Nanobody variants against TcmP

The target is the three-Cys-motif partner protein TcmP from Bacillales.

Target sequence: MAYGGKDNTIGEWSIDKLAFLEKYLPIFVNATKRALHRYYIDGFAGNGEWIHRETGEYVPGSATIALKYANDFTGLHFVEMDPDRVSNLKRLVKDFSTEHKAKVHQGDTNIILPEIMKGIHPKAPTFVFLDPSGDQLNWKTIESLANWKTELFILYPYHMTIARYLPNDKDELKDWQKGRLNNFFGTDEWYDIYTSNDRLYLLSELLNLYKSRLEKLGYSYCNVSEVFKNTTGQYLYYMIWVGKNAAGKKIMDWVYKQQNPQISLDI

Starting nanobody, numbered sequentially rather than by an antibody scheme: EVQLVESGGGLVQPGGSLTLSCAASGFTFIKYIMAWYRQAPGKKRELVAFIFASGIADYMDSVKGRFTISRDNAKNSVYLQMNSLRAEDTAVYYCAAFNVIQTTHSWGQGTLVTVSS

The predicted pose of the binder on its target:
Amino acid sequence: MAYGGKDNTIGEWSIDKLAFLEKYLPIFVNATKRALHRYYIDGFAGNGEWIHRETGEYVPGSATIALKYANDFTGLHFVEMDPDRVSNLKRLVKDFSTEHKAKVHQGDTNIILPEIMKGIHPKAPTFVFLDPSGDQLNWKTIESLANWKTELFILYPYHMTIARYLPNDKDELKDWQKGRLNNFFGTDEWYDIYTSNDRLYLLSELLNLYKSRLEKLGYSYCNVSEVFKNTTGQYLYYMIWVGKNAAGKKIMDWVYKQQNPQISLDI
Amino acid sequence: EVQLVESGGGLVQPGGSLTLSCAASGFTFIKYIMAWYRQAPGKKRELVAFIFASGIADYMDSVKGRFTISRDNAKNSVYLQMNSLRAEDTAVYYCAAFNVIQTTHSWGQGTLVTVSS
């Protein structure tokens, strides 16, 4: 699994994205210091903490990282479907003494996230961390964020969504696969890309479709990077940051350069 | 500058085996998907196989089970093991480095594989 297994362990590649998040959050807080309110939303919060699969050492998850900055946010929201992980997230909120700022929501992000946004002023800067297990994130959910002053950090799961569901022979493509990809991209335009390209170009052009649709929602600034999956090398993801502000792009470019990444940045 | 140098092409009988090698230099190897393409006389260049830096690979249907792509990130090299070769595998084989984000290929010069009795 790309995001940590059911045994609450995590591989090395997932640590790199967490290190990136840890560097970016204080920069987000500083860049939005003039705003009266600011929010953090974790759409797929997980257990909140993990054990390194190889070393046995503690690894803070995205929720733990965010809770370190709870005093700098008006509110923090963590969404998770697994009741055991929800219970652990609630314990972490209590351990950080953040019950007055942080709320754990049990359920499907595609249902809960639009409801969370109803309680947030549209002009309040909001950082949204979206790290789904595969194709769980519907396009309509992303659309629901676009009318707010949001920055999105999205893990685009190439292998679990696109490579798995698109057979080499287009005549073998099933209606359920078409339906999932329509929901994921929010359009059927992926089909012409699928039928017009070799599989290597397909990989690139589907990513470009996803980026262009984010841009059409008003996210004019984008960074994309590759994330190599766990220590066995089994999955590839792309980290996509999008924002509405050129200053955010410059900051993201700088953060990527400070990491020792195995990936190149967009210009 | 990106350089890709193929080797290992040649004449082989049907049912035989051949290993193609590609040595890469001038770029950060692990940032690229590596691929083999081939072009038979009078036909368009076609993707044969590709491999991520992680070692995950994909193949065209006609070569699945017969060809194996691999890469050695320490040696900046990619390989194509071709088994159970058929006459229709006759082509110039090209090594390519592909940048997914920029949607660009860098190509080698090619190496000829001829499968004939």

All structures and binding outcomes here are computed predictions, not measurements.

The first trial, F50H in the binder's CDR2, ranks far lower than the starting design, which remains the incumbent, or best design so far. F50 rests against target R199 and L200, whereas the histidine variant has no reliably predicted binding position. Histidine is smaller and more polar, so it probably covers the leucine and the arginine's hydrocarbon stem less well.

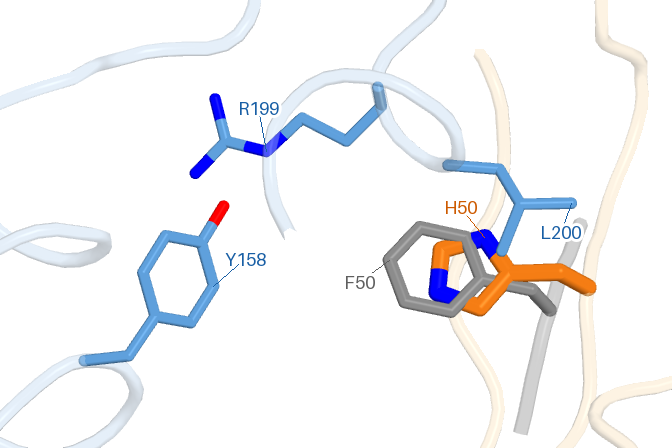
F50H beside target Y158, R199 and L200, with the old side chain gray, the new one orange and target residues blue. These views use one predicted model apiece and draw its polar contacts as dashes; some don't hold up in repeat predictions, and the text doesn't count them.

The second trial makes T103W in CDR3, and the variant is expected to be a much weaker binder. T103 lies against target Y201 and S204 and hydrogen-bonds to S204 and N208. With tryptophan, the predicted complex is uncertain. The large ring likely cannot fit this close to the helix, and the threonine hydroxyl is lost as well.

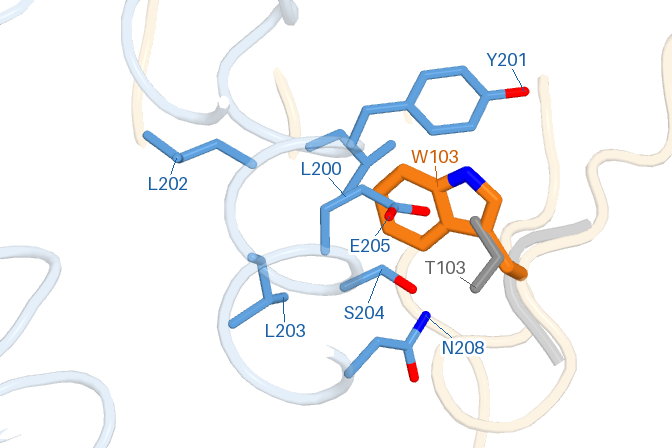
T103W overlaid on the incumbent's pose, near target Y201, S204 and N208.

The third trial, A35K in CDR1, also ranks far lower. A35 only grazes target L200, and the lysine variant cannot be placed with confidence. Little contact need not mean spare room: a long, charged side chain may crowd this nonpolar spot and be cut off from water.

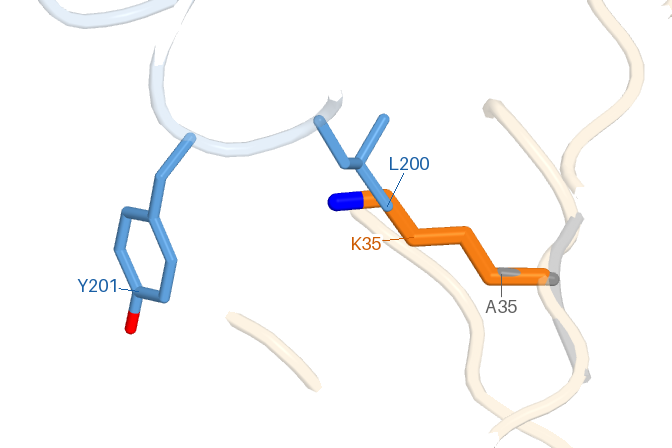
A35K overlaid on the incumbent's pose, beside target L200 and Y201.

In the fourth trial, V100W in CDR3 gives a much weaker predicted binder. V100 nestles among target L203, S204 and Y238 while its backbone hydrogen-bonds to S204. No dependable arrangement emerges for tryptophan, whose bulk could push the loop away and disrupt both the packing and the backbone bond.

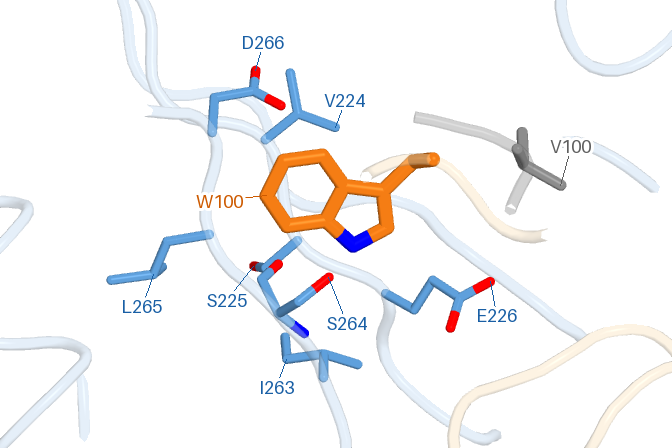
V100W overlaid on the incumbent's pose, near target V224 to E226 and I263 to D266.

The fifth trial reverses a charge in CDR2 with D58K and ranks far below the incumbent. D58 forms a salt bridge with target R199. The variant's pose is unresolved, but a lysine facing that arginine would plausibly turn attraction into repulsion.

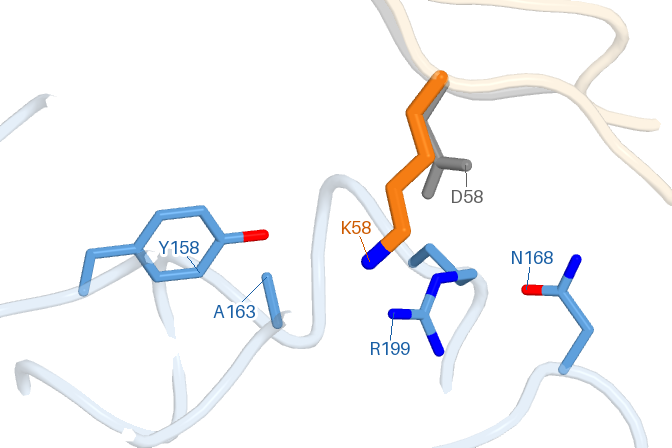
D58K overlaid on the incumbent's pose, with target Y158, A163, N168 and R199.

The sixth trial, K31G/S54V, ranks higher and becomes the incumbent. In CDR1, K31 leaned on target S264, while glycine just brushes target E226. In CDR2, S54 touched target G233 and hydrogen-bonded to its backbone. Valine instead packs against target W13 and K229, with a backbone hydrogen bond to K229, and nearby binder I56 gains contact with target L236. A branched nonpolar side chain seems suited to the tryptophan ring and lysine stem, but the changes arrive together, so neither can take the credit alone.

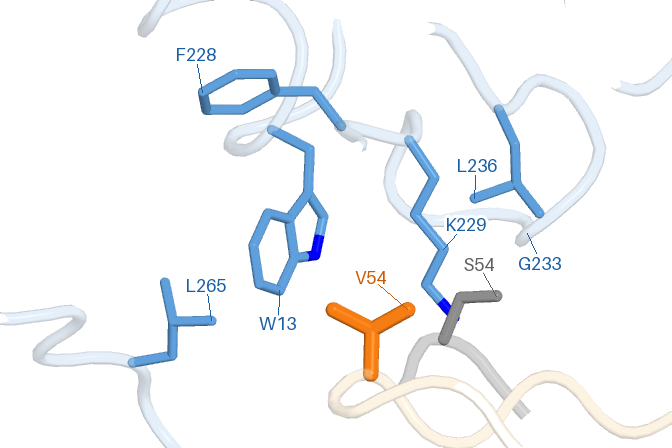
S54V among target W13, F228, K229, G233 and L236.

With V54S/I56W, the seventh trial is expected to give a weaker binder, and neither change is kept. Serine returns to target G233, giving up valine's contacts with W13 and K229. Binder position 56 leaves target K229 and L236 for H159, and the nanobody shifts on the target. Lost nonpolar packing would fit the previous result, although the bulky tryptophan could equally be responsible.

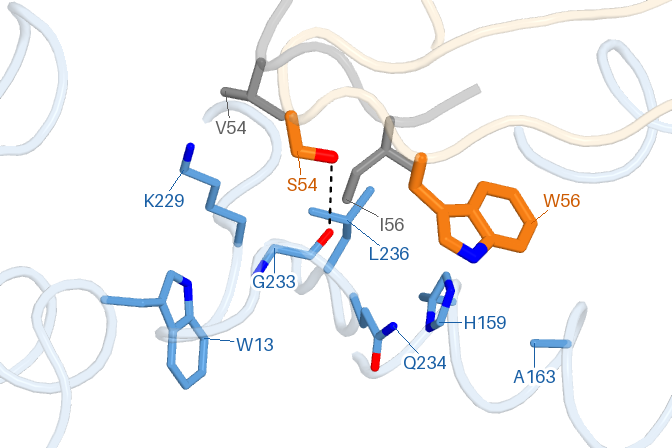
V54S/I56W with target W13, H159, K229, G233 and L236.

The eighth trial trims CDR1 with I33V, which ranks higher and is carried forward. Both isoleucine and valine sit against target L200, so the contacts do not explain the gain. Valine, shorter by one carbon, may simply fit more comfortably.

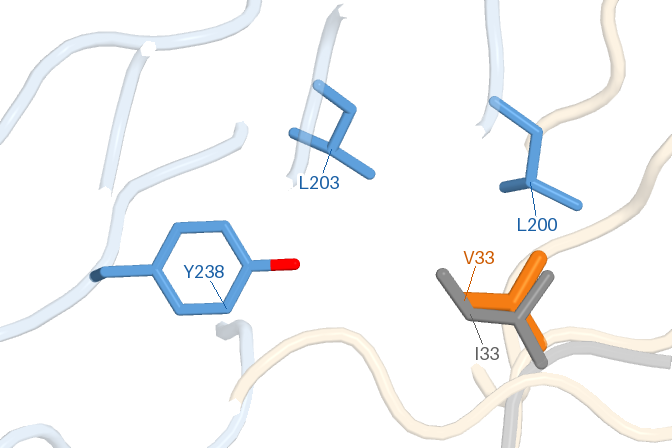
I33V beside target L200, L203 and Y238.

In the ninth trial, H105I in CDR3 is expected to make a stronger binder, and it joins the incumbent. H105 both touched and hydrogen-bonded to target Y201. Isoleucine keeps only the packing, while binder Y37 gains contact with target L200. Nonpolar coverage of this patch may be worth more than the hydrogen bond, whose partners can bond to water instead.

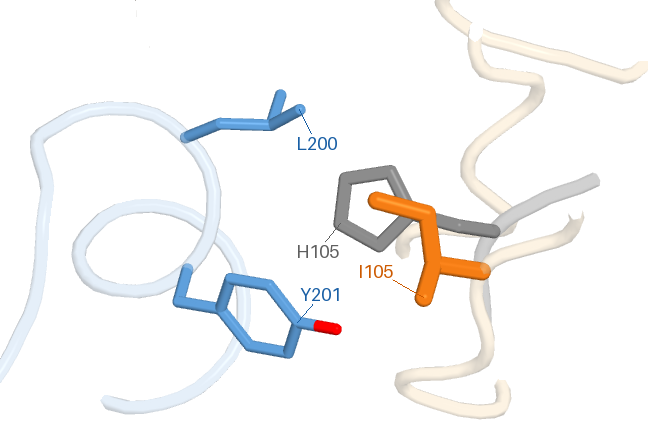
H105I beside target L200 and Y201.

The tenth trial, F50I/F98Y, ranks far lower. In the incumbent, F50 covers target R199 and L200, and F98 in CDR3 lies across target L200, Y201 and S204. The variant yields no trustworthy complex. Isoleucine removes a flat ring at one site, while tyrosine adds a hydroxyl needing room and a partner at the other, and either could be costly.

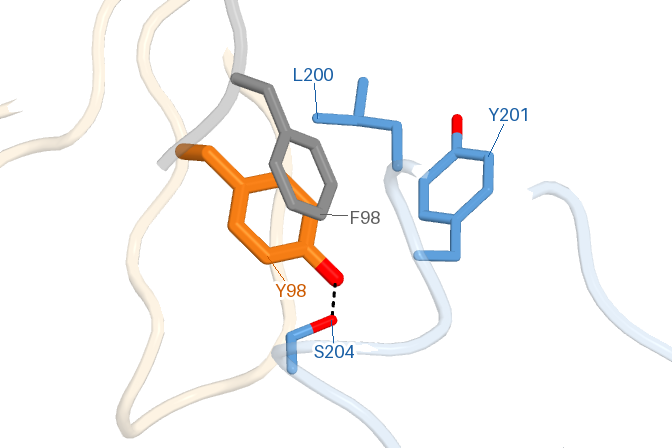
F98Y with target L200, Y201 and S204.

The eleventh trial, D58N, is expected to be a much weaker binder. By now D58 only skims target Y158 and R199, so its contacts hardly explain so large a drop, and the variant's placement is uncertain. Asparagine keeps roughly the shape of aspartate without the charge. Taken with D58K, this suggests that the negative charge itself matters, perhaps through longer-range attraction to target R199.

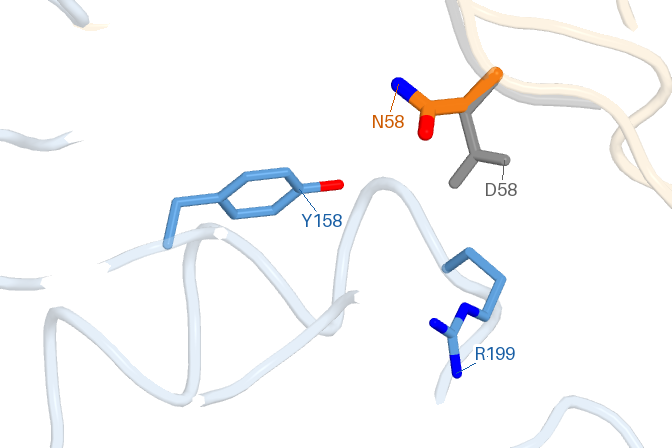
D58N overlaid on the incumbent's pose, near target Y158 and R199.

F50E/T103A, the twelfth trial, ranks far below the incumbent. It removes the ring lying on target R199 and L200, along with the threonine that bonds to target S204 and N208, and no convincing pose remains. Glutamate might in principle pair with the arginine, but it is a poor neighbor for leucine. The effects of the two changes cannot be separated.

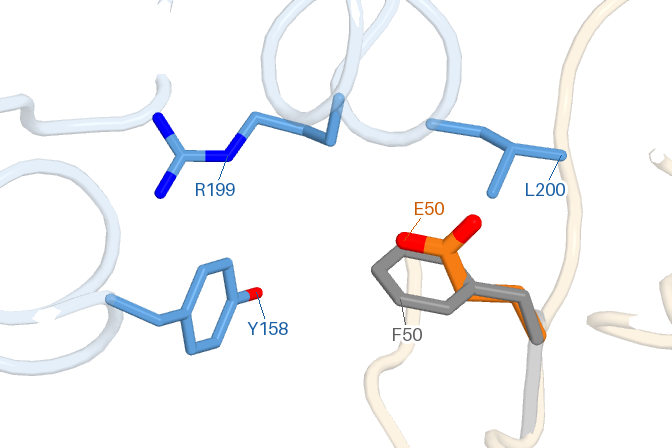
F50E overlaid on the incumbent's pose, beside target Y158, R199 and L200.

The thirteenth trial combines F50K/F98W, again giving a much weaker predicted binder. Both original phenylalanines press on target L200, and without them the binding geometry is unclear. Lysine may be repelled by target R199, and tryptophan may be too wide for the space beside target Y201 and S204.

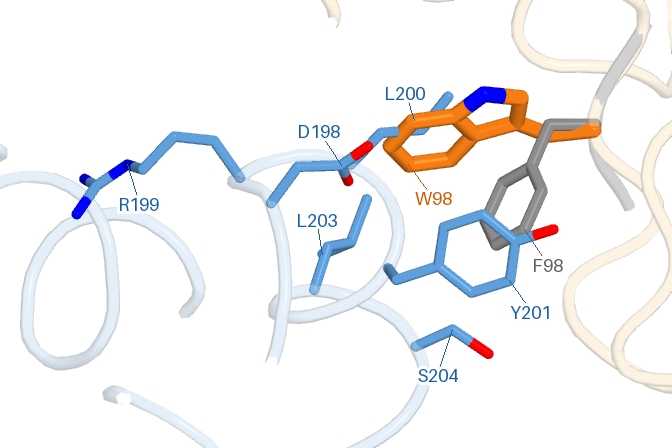
F98W overlaid on the incumbent's pose, near target L200, Y201 and S204.

The fourteenth trial, I30S/I56Y, ranks about level with the incumbent, which stays. In CDR1, I30 rests on target Q262, whereas serine only just reaches target E226. Tyrosine at binder position 56 keeps target L236, loses K229, and adds packing with Y158 and H159 and a hydrogen bond to H159. A gain may offset a loss, or both changes may matter little.

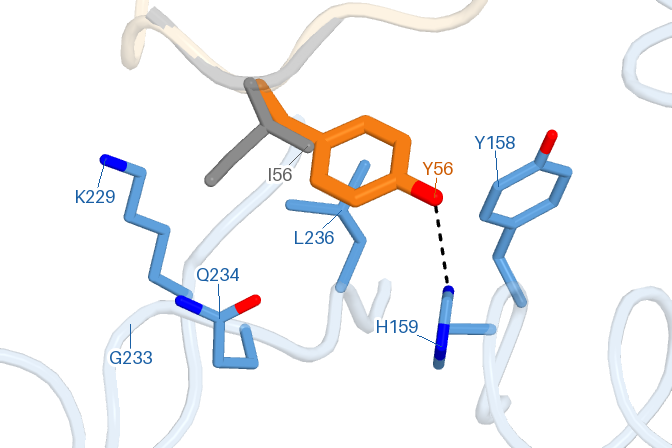
I56Y among target Y158, H159, K229 and L236.

In the fifteenth trial, F50L/I105V ranks far lower. F50 contacts target R199 and L200 and I105 contacts target Y201, but their replacements cannot be positioned reliably. Both changes stay nonpolar, so hydrophobicity alone appears insufficient. Leucine may lack the necessary flat face, or valine the reach.

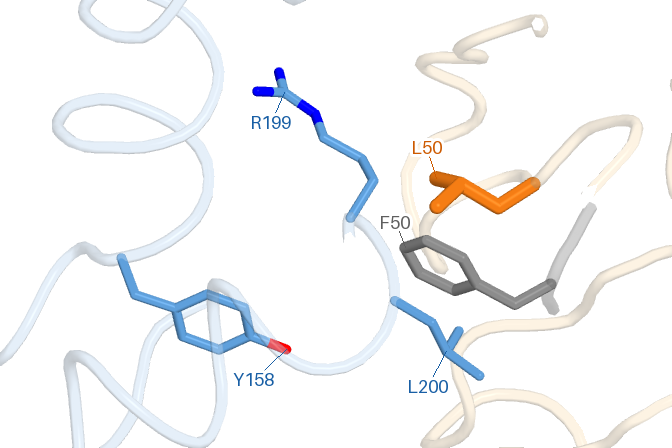
F50L beside target Y158, R199 and L200.

The best design overall is the incumbent from the ninth trial, carrying K31G/I33V/S54V/H105I. It ranks far higher than the start, and its interface is predicted with confidence.

Final sequence: EVQLVESGGGLVQPGGSLTLSCAASGFTFIGYVMAWYRQAPGKKRELVAFIFAVGIADYMDSVKGRFTISRDNAKNSVYLQMNSLRAEDTAVYYCAAFNVIQTTISWGQGTLVTVSS

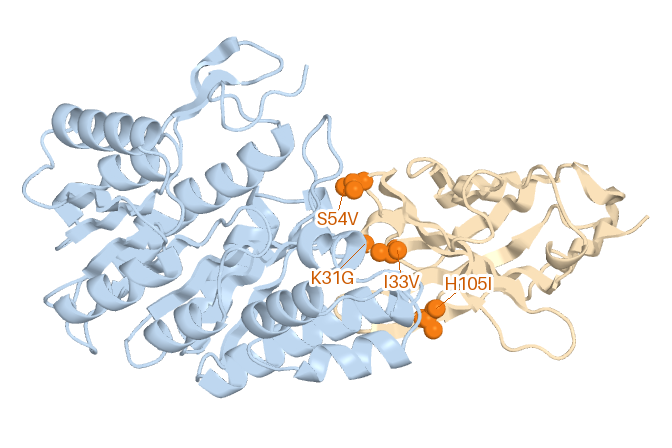
The whole final complex, with the target pale blue, the binder pale orange and side chains that differ from the start as orange spheres.

The predictions favor a binder that closely covers the target helix around R199, L200 and Y201 with nonpolar side chains: phenylalanine at binder positions 50 and 98, valine at 33, isoleucine at 105 and framework L47. Every variant lacking F50 ranks far lower, although only histidine is tested alone, and F98 is changed only alongside it. Near target S204, compact residues are preferred, with binder V100 supplying packing and a backbone hydrogen bond and T103 bonding to target S204 and N208.

Around this core, the favored design sets F52, V54 and I56 against the target surface that includes W13, Y158, K229 and L236. It keeps a negative charge at binder position 58, and hydrogen bonds from binder Y37 and D61 to target D198 and N168, respectively. Binder positions 30 and 56 appear to allow some variation. The predictions argue against tryptophan at 100 or 103, lysine at 35, replacing F50, and neutralizing or reversing the charge of D58.